This site asks an antibody to cover a hydrophobic patch on a set of strands while also accommodating the acidic side chains and exposed backbone around it, polar groups that are costly to strip of water. The target is a DUF2185 domain-containing protein from Bacillaceae, possibly just one domain of it.

Target sequence: MGNANWKQNQQGGYLSYHINVTYLGNEEPKYHVLKNPDGDGWVIGVFNSLIGGEYVPLEETGEELMIFPTVEEAKNYIDVK

Starting antibody Fv: VH: QVQLQESGPGLVKPSETLSLTCTVSGFSVNEASSHWVRQAPGKGLEWLGVIYVNGNTYYNTPFTSRLTISVDTSKNQFSLKLSSVTAADTAVYYCARFFFFAFDHWGQGTLVTVSS VL: EIVLTQSPDFQSVTPKEKVTITCRASQSVRKRLHWYQQKPDQSPKLLIKHAYILHSGIPSRFSGSGSGTDFTLTINSLEAEDAATYYCQQRYSSQSTFGQGTKLEIK

The predicted pose of the binder on its target:
Amino acid sequence: MGNANWKQNQQGGYLSYHINVTYLGNEEPKYHVLKNPDGDGWVIGVFNSLIGGEYVPLEETGEELMIFPTVEEAKNYIDVK
Amino acid sequence: QVQLQESGPGLVKPSETLSLTCTVSGFSVNEASSHWVRQAPGKGLEWLGVIYVNGNTYYNTPFTSRLTISVDTSKNQFSLKLSSVTAADTAVYYCARFFFFAFDHWGQGTLVTVSS
Amino acid sequence: EIVLTQSPDFQSVTPKEKVTITCRASQSVRKRLHWYQQKPDQSPKLLIKHAYILHSGIPSRFSGSGSGTDFTLTINSLEAEDAATYYCQQRYSSQSTFGQGTKLEIK
């Protein structure tokens, strides 16, 4: 997957401009990959339209936070889903 | 070095409008939702409302008729106006950012007293 | 509105003891439940996010657990500096709410 599909924001995270969700008539990047603020690794946020347009942690069915060793592993998890 | 700082008048007369500004540095108001929370003296925290990155707002139910939250992206600021204030609106007002998980950064708070 | 009810409202505790504070939600908030510490004349400070994730810089004696409606904040070995008021907060719904607070004092 090319880095041109993921664009870096000012906080050093990456937004999925190739995978979007429609929210209130606009296209919003569905995923936000960012460095784990609480330790090692990288985490994935998902755009949550239920609470009005905030990114919330991507969780498995058990609601546990997913942490990836590298930014590329986090991106690849999304890109191959 | 994310920082938020509240500013505005510390004294407001009853029936007038309380107006506060939160100045943000170390991140852009375009990158996280911006919230207002207050705390009456000796009381708990009360969430007031939010302005999202896309400009939409949501206000806590008791405040829907009196509260306006707005953003000025050119100044990296967001603001609160609360109309028709009474003594019950006397509180310390905090601005806070919600980023990813929770309110990870708060301003220092500013006391606003509503008094004749 | 999702109501958060904390227990206890107040507790006087001895240093080195284990302290448990609970937060009960009126409906499921999954793990969208966060804990804050507030000392007198200070802004709230984030302790625990997403029910169990310790915020950066917070001592490891603090921990959180729970999901759905029942949540616990634990201080494994209380220190004198932990005297404060503790709040739970949910961000599951668009109308975020706080618990009423739990005040801890040192005996």

All structures and outcomes here are computed predictions, untested by experiment. H: and L: mark the binder's heavy and light chains, unprefixed residues belong to the target, and numbering is sequential along each chain.

L:S93F appears detrimental to predicted binding. The serine, in CDR-L3, only grazes Ile51. The variant has no reliable pose, so the contacts cannot say why phenylalanine does worse.

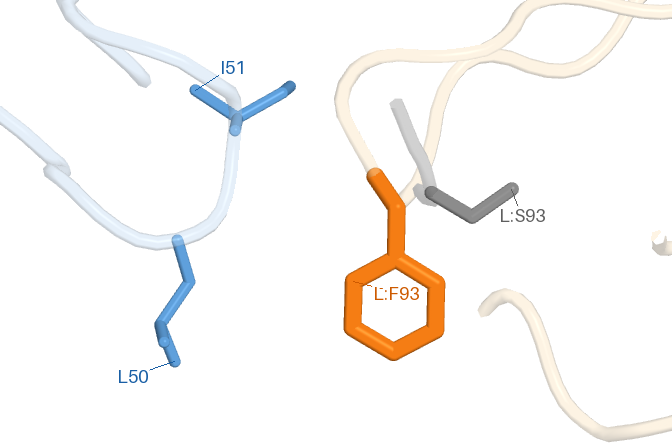
L:S93F near Leu50 and Ile51, with the old side chain gray, the new one orange and target residues blue. Only one of the repeated predictions is pictured each time, with dashes for its possible hydrogen bonds; a bond that most other predictions lack is treated as absent in the text.

H:F100E + L:Y52R + L:R91K is likely, relative to the start, to be very detrimental to binding. Originally H:Phe100 lies against Leu34, Val43, Ile44, Gly45 and Pro57, L:Tyr52 hydrogen-bonds to the Leu65 backbone, and L:Arg91 pairs with Glu54. The variant cannot be placed with confidence. A carboxylate on a hydrophobic patch is a plausible culprit, but the other changes may share the blame.

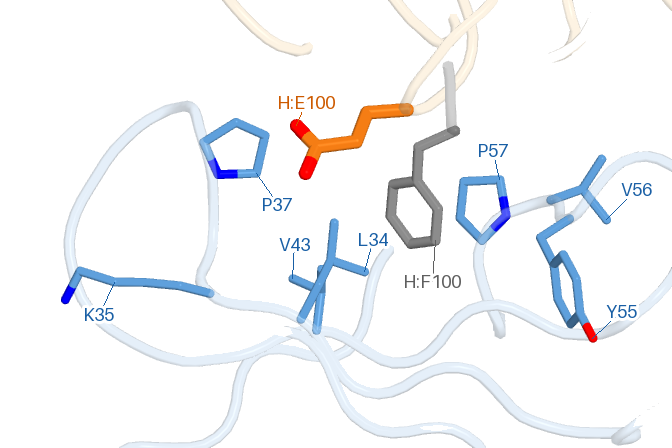
H:F100E, laid onto the earlier design's pose, near Leu34, Val43 and Pro57.

Against the target, H:F100V + L:I53V + L:S93H makes for a worse predicted binder than the start. It shrinks both H:Phe100 and L:Ile53, which rests on Asp38 and Leu65, and again enlarges L:Ser93. Without a dependable pose, the cause remains open.

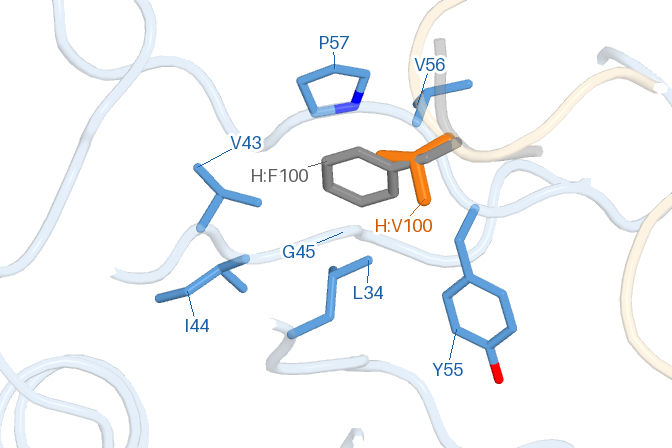
H:F100V near Leu34, Val43, Ile44 and Pro57.

H:A32N + H:F98Y + L:H55K is computed to help binding greatly, and becomes the best design so far. H:Asn32 hydrogen-bonds to Gln11, where alanine made no lasting contact. H:Tyr98 keeps the ring against Glu54 and adds a hydrogen bond to the Tyr55 backbone, while neighbouring H:Phe99 gains Pro37. L:Lys55, like the histidine, only brushes Asp38. The new hydrogen bonds probably matter most, since they satisfy polar groups on the target with little added bulk.

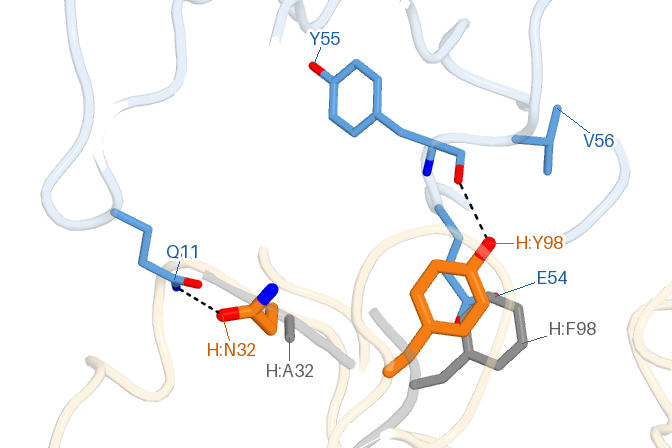
H:F98Y and H:A32N with Gln11, Glu54, Tyr55 and Val56.

One would expect H:F100V, made alone on this new background, to bind more tightly, and it is carried forward. The phenylalanine here touches Leu34, Pro37, Val43, Ile44 and Leu65, whereas valine keeps only Pro37. However, H:Phe101 now reaches Val43 and Gly45, suggesting that a smaller neighbour lets it settle onto the patch. The earlier setback with this valine may therefore reflect its companion changes or its background.

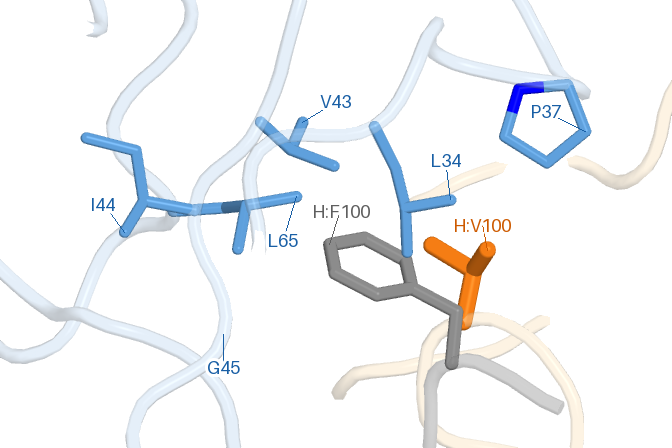
H:F100V with Leu34, Pro37, Val43 and Gly45.

H:Y58H + H:F99Y + L:K31S appears beneficial to modelled binding, and all three changes are kept. L:Lys31 lay against Glu63 and Glu64 without forming a salt bridge; the shorter serine stays on Glu63 and hydrogen-bonds to its backbone. H:Tyr99 retains the contacts with Gln11 and Pro37, and neither residue at H:58 engages the target steadily. Elsewhere, H:Asn56 gains Leu24 and a bond to the Gly52 backbone, and H:Val100 reaches Leu34, so some benefit may be indirect.

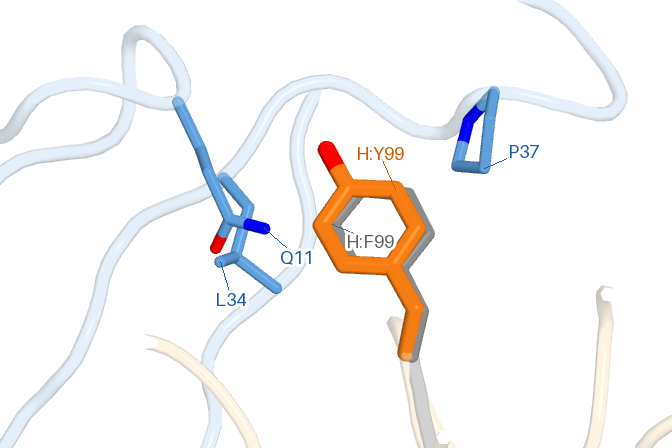
H:F99Y with Gln11, Leu34 and Pro37.

H:N32S + H:F101W + L:S31K is likely to be strongly detrimental to binding relative to the best design so far. The hydrogen bonds from H:32 to Gln11 and from L:31 to Glu63 disappear. Tryptophan still covers much of the patch and bonds to the Tyr55 backbone, but H:Tyr98 loses its own bond there, so the indole may simply displace an existing partner.

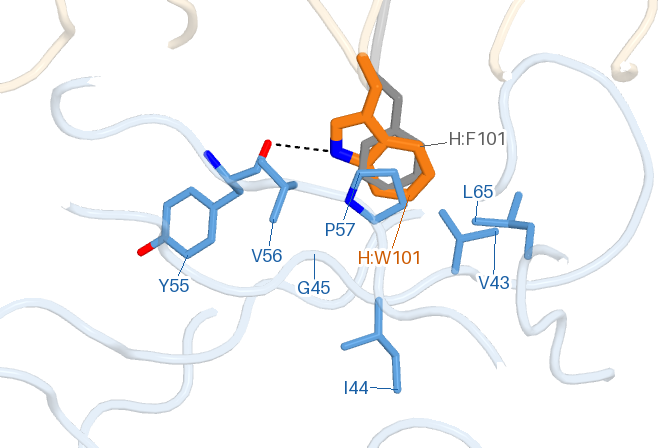
H:F101W with Val43, Tyr55, Pro57 and Leu65.

H:N32A + H:Y98F + L:R32S makes for a much worse predicted binder. The heavy-chain reversions remove their hydrogen bonds to Gln11 and Tyr55. L:Arg32 had stretched across Val56 and Pro57, bonding to the Pro57 backbone and pairing with Glu59, and serine seems too short to do any of this. Each loss could contribute.

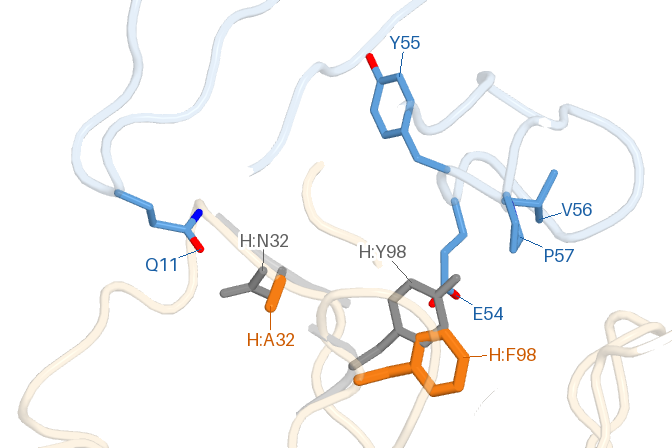
H:Y98F and H:N32A with Gln11, Glu54 and Tyr55.

H:Y52W + H:Y99F + L:R91Y is computed neither to help nor to hurt binding, and is not kept. H:Trp52 covers the same stretch from Ile51 to Glu54, exchanging a hydrogen bond to the Ile51 backbone for one to Glu54. L:Tyr91 replaces the Glu54 salt bridge with a hydrogen bond and packing, and H:Phe99 keeps Gln11 and Pro37. H:His35 loses its bond to Glu54, but gains and losses apparently balance.

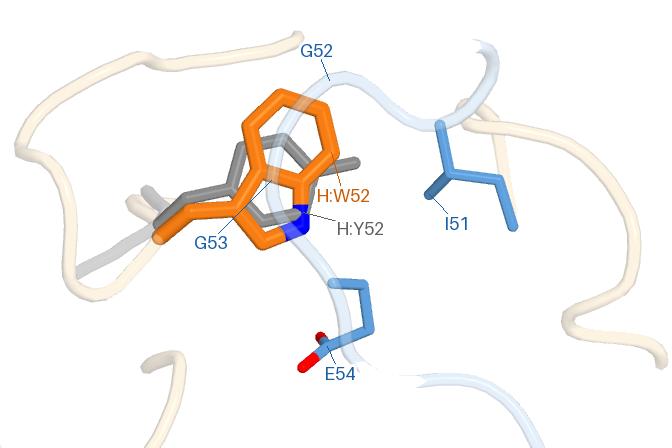
H:Y52W with Ile51, Gly52, Gly53 and Glu54.

One would expect the H:F101T variant to bind far more weakly than the best design so far. The phenylalanine spans Val43, Gly45, Val56, Pro57 and Leu65, while threonine reaches only Pro57. Hydrogen bonds from H:His35 and H:Asn56 also vanish. This single change suggests that the ring both buries the patch and steadies the rest of the interface.

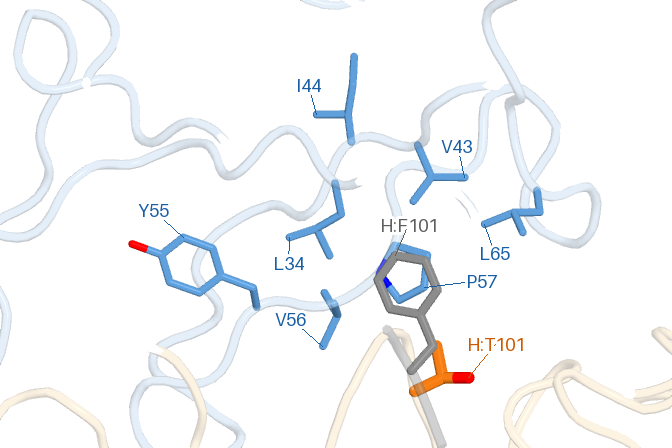
H:F101T with Val43, Val56, Pro57 and Leu65.

H:Y98F + H:Y99F + L:S94A appears highly detrimental to predicted binding. Each change deletes just a hydroxyl. H:Phe98 loses the Tyr55 backbone bond, H:Phe99 slips off Pro37, and L:Ala94 still touches Ile51. Since H:Y99F was tolerated in other company, the lost backbone bond is the likeliest explanation.

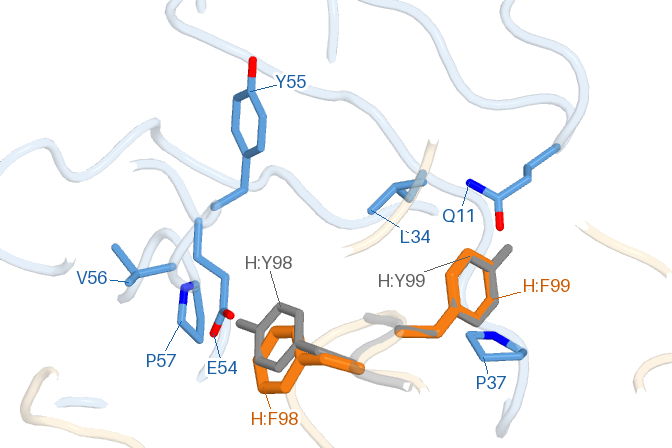
H:Y98F and H:Y99F with Gln11, Pro37, Glu54 and Tyr55.

H:V100W + L:H50V + L:L54F is likely to weaken binding severely. Tryptophan adds Val43 to the valine's contacts, and L:54 remains at the fringe of Asp38. L:His50, however, had nestled among Pro57, Glu59, Glu64 and Leu65, hydrogen-bonding to Glu59, and valine keeps none of this. L:Ser31 and L:Arg32 lose their backbone bonds too. Removing the histidine probably hurts, though bulk at H:100 may as well.

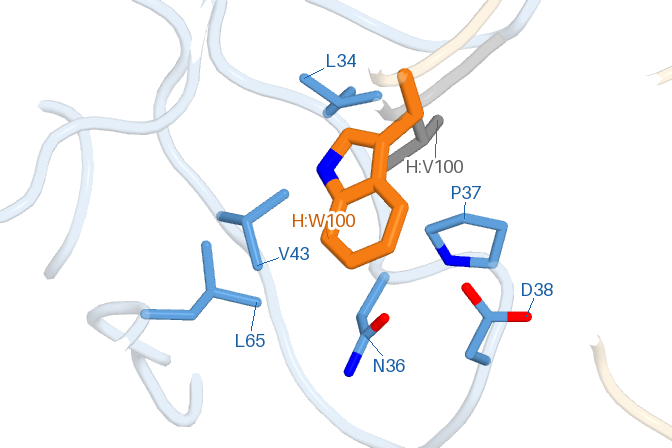
H:V100W with Leu34, Pro37 and Val43.

L:R30K makes for an essentially unchanged binder in the prediction, so arginine stays. Lysine preserves the salt bridge to Glu59 and adds a contact with Glu63, suggesting that either positive side chain serves.

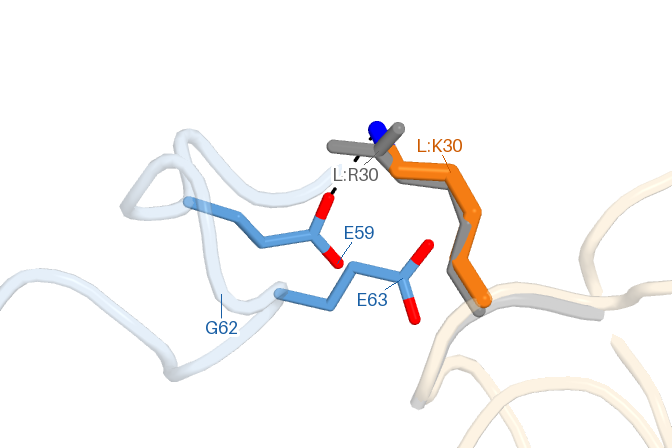
L:R30K with Glu59, Gly62 and Glu63.

H:A102N + L:S31K + L:R32Y is computed to hurt binding badly. H:102 makes no steady contact either way, and L:Lys31 gives up the Glu63 backbone bond. L:Tyr32 keeps Val56 but loses Pro57 and the Glu59 salt bridge. A neutral ring seems a poor substitute for arginine beside this acidic loop, although its effect is not isolated.

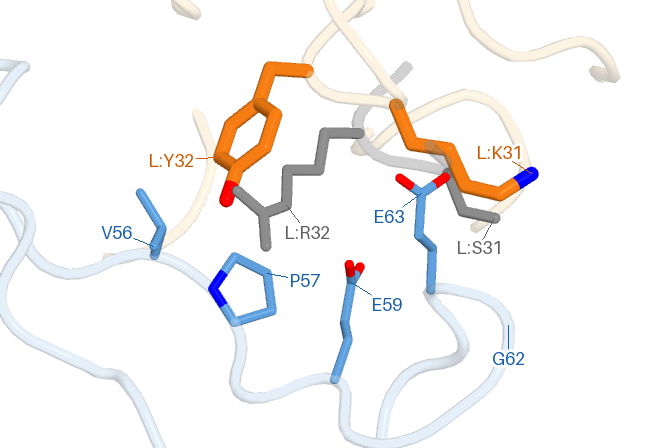
L:R32Y and L:S31K with Val56, Pro57, Glu59 and Glu63.

One would expect the L:S56W variant to bind about as tightly as the best design so far, and it is not adopted. This position hydrogen-bonds to Asp38 through its own backbone, which tryptophan offers just as serine does.

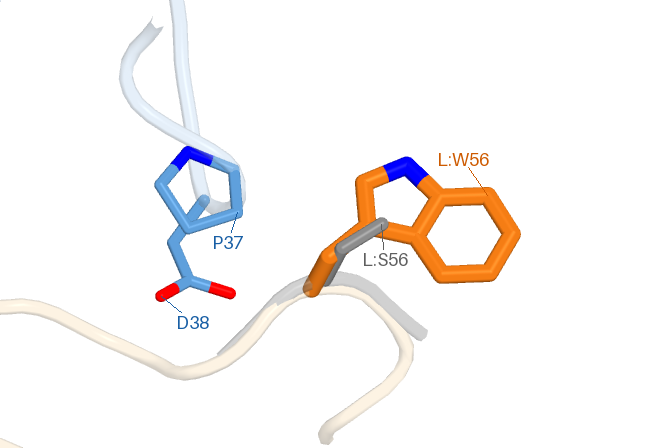
L:S56W with Pro37 and Asp38.

L:K55H appears inconsequential for predicted binding, and lysine remains. In the best design so far, L:Lys55 forms a salt bridge with Asp38. Histidine substitutes a hydrogen bond and packing on the same residue, apparently a fair exchange.

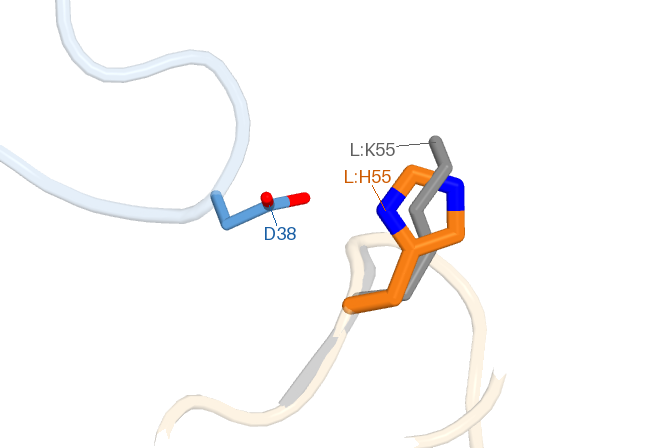
L:K55H with Asp38.

H:H58R + H:Y98F + L:K55H is likely to be very detrimental to binding. H:58 still has no stable contact, and L:His55, neutral when introduced alone, bonds to Asp38. H:Phe98 again lacks the Tyr55 bond, making it the main suspect. H:Asn56 also loses its bonds to Tyr23 and Gly52, so an indirect effect of the nearby arginine cannot be excluded.

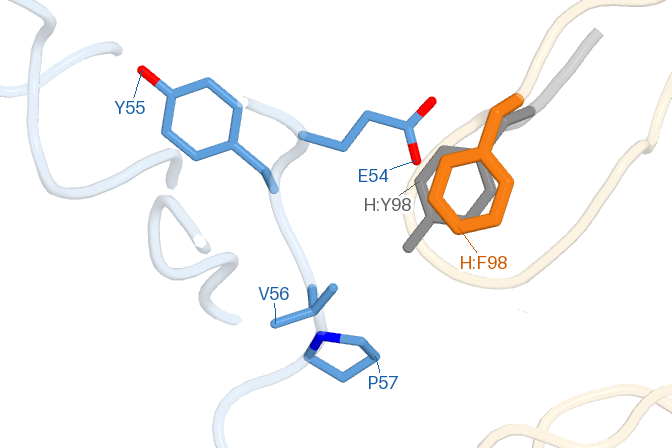
H:Y98F with Glu54, Tyr55, Val56 and Pro57.

The best design overall carries H:A32N + H:Y58H + H:F98Y + H:F99Y + H:F100V + L:K31S + L:H55K. It has a confidently modelled interface and is predicted to bind far better than the start.

Final design: VH: QVQLQESGPGLVKPSETLSLTCTVSGFSVNENSSHWVRQAPGKGLEWLGVIYVNGNTHYNTPFTSRLTISVDTSKNQFSLKLSSVTAADTAVYYCARYYVFAFDHWGQGTLVTVSS VL: EIVLTQSPDFQSVTPKEKVTITCRASQSVRSRLHWYQQKPDQSPKLLIKHAYILKSGIPSRFSGSGSGTDFTLTINSLEAEDAATYYCQQRYSSQSTFGQGTKLEIK

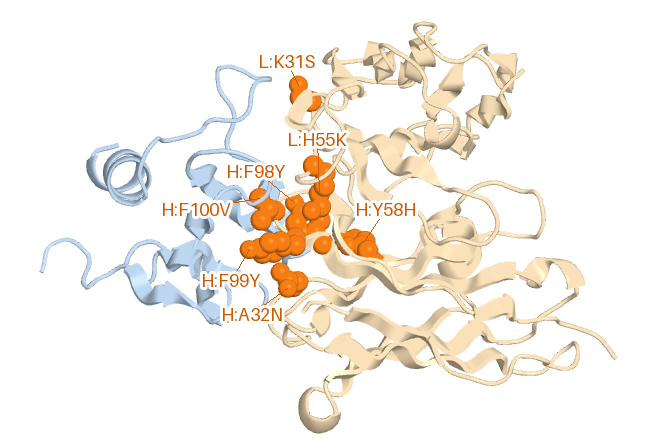
The whole final complex, with the target pale blue, the binder pale orange and side chains that differ from the start as orange spheres.

The predictions favor an interface centred on CDR-H3: phenylalanine at H:101 over the hydrophobic patch, a compact valine beside it at H:100, an aromatic ring at H:99, and tyrosine at H:98 reaching the Tyr55 backbone. Every variant that removes that tyrosine's hydroxyl fares far worse, though none removes it alone.

Around this core, they favor partners for the target's acids and other polar groups: L:Arg32, L:His50 and a positive residue at L:30 for Glu59, L:Ser31 for the Glu63 backbone, H:Asn32 for Gln11, and hydrogen-bond donors around Glu54. Most of these preferences are inferred from combined changes, while L:55 and L:56 tolerate the alternatives tried. The predictions argue against a small polar residue at H:101 and, less directly, against negative charge or bulk at H:100, large residues at L:93, and trading a well-placed hydrogen bond for a lysine merely because the target is acidic.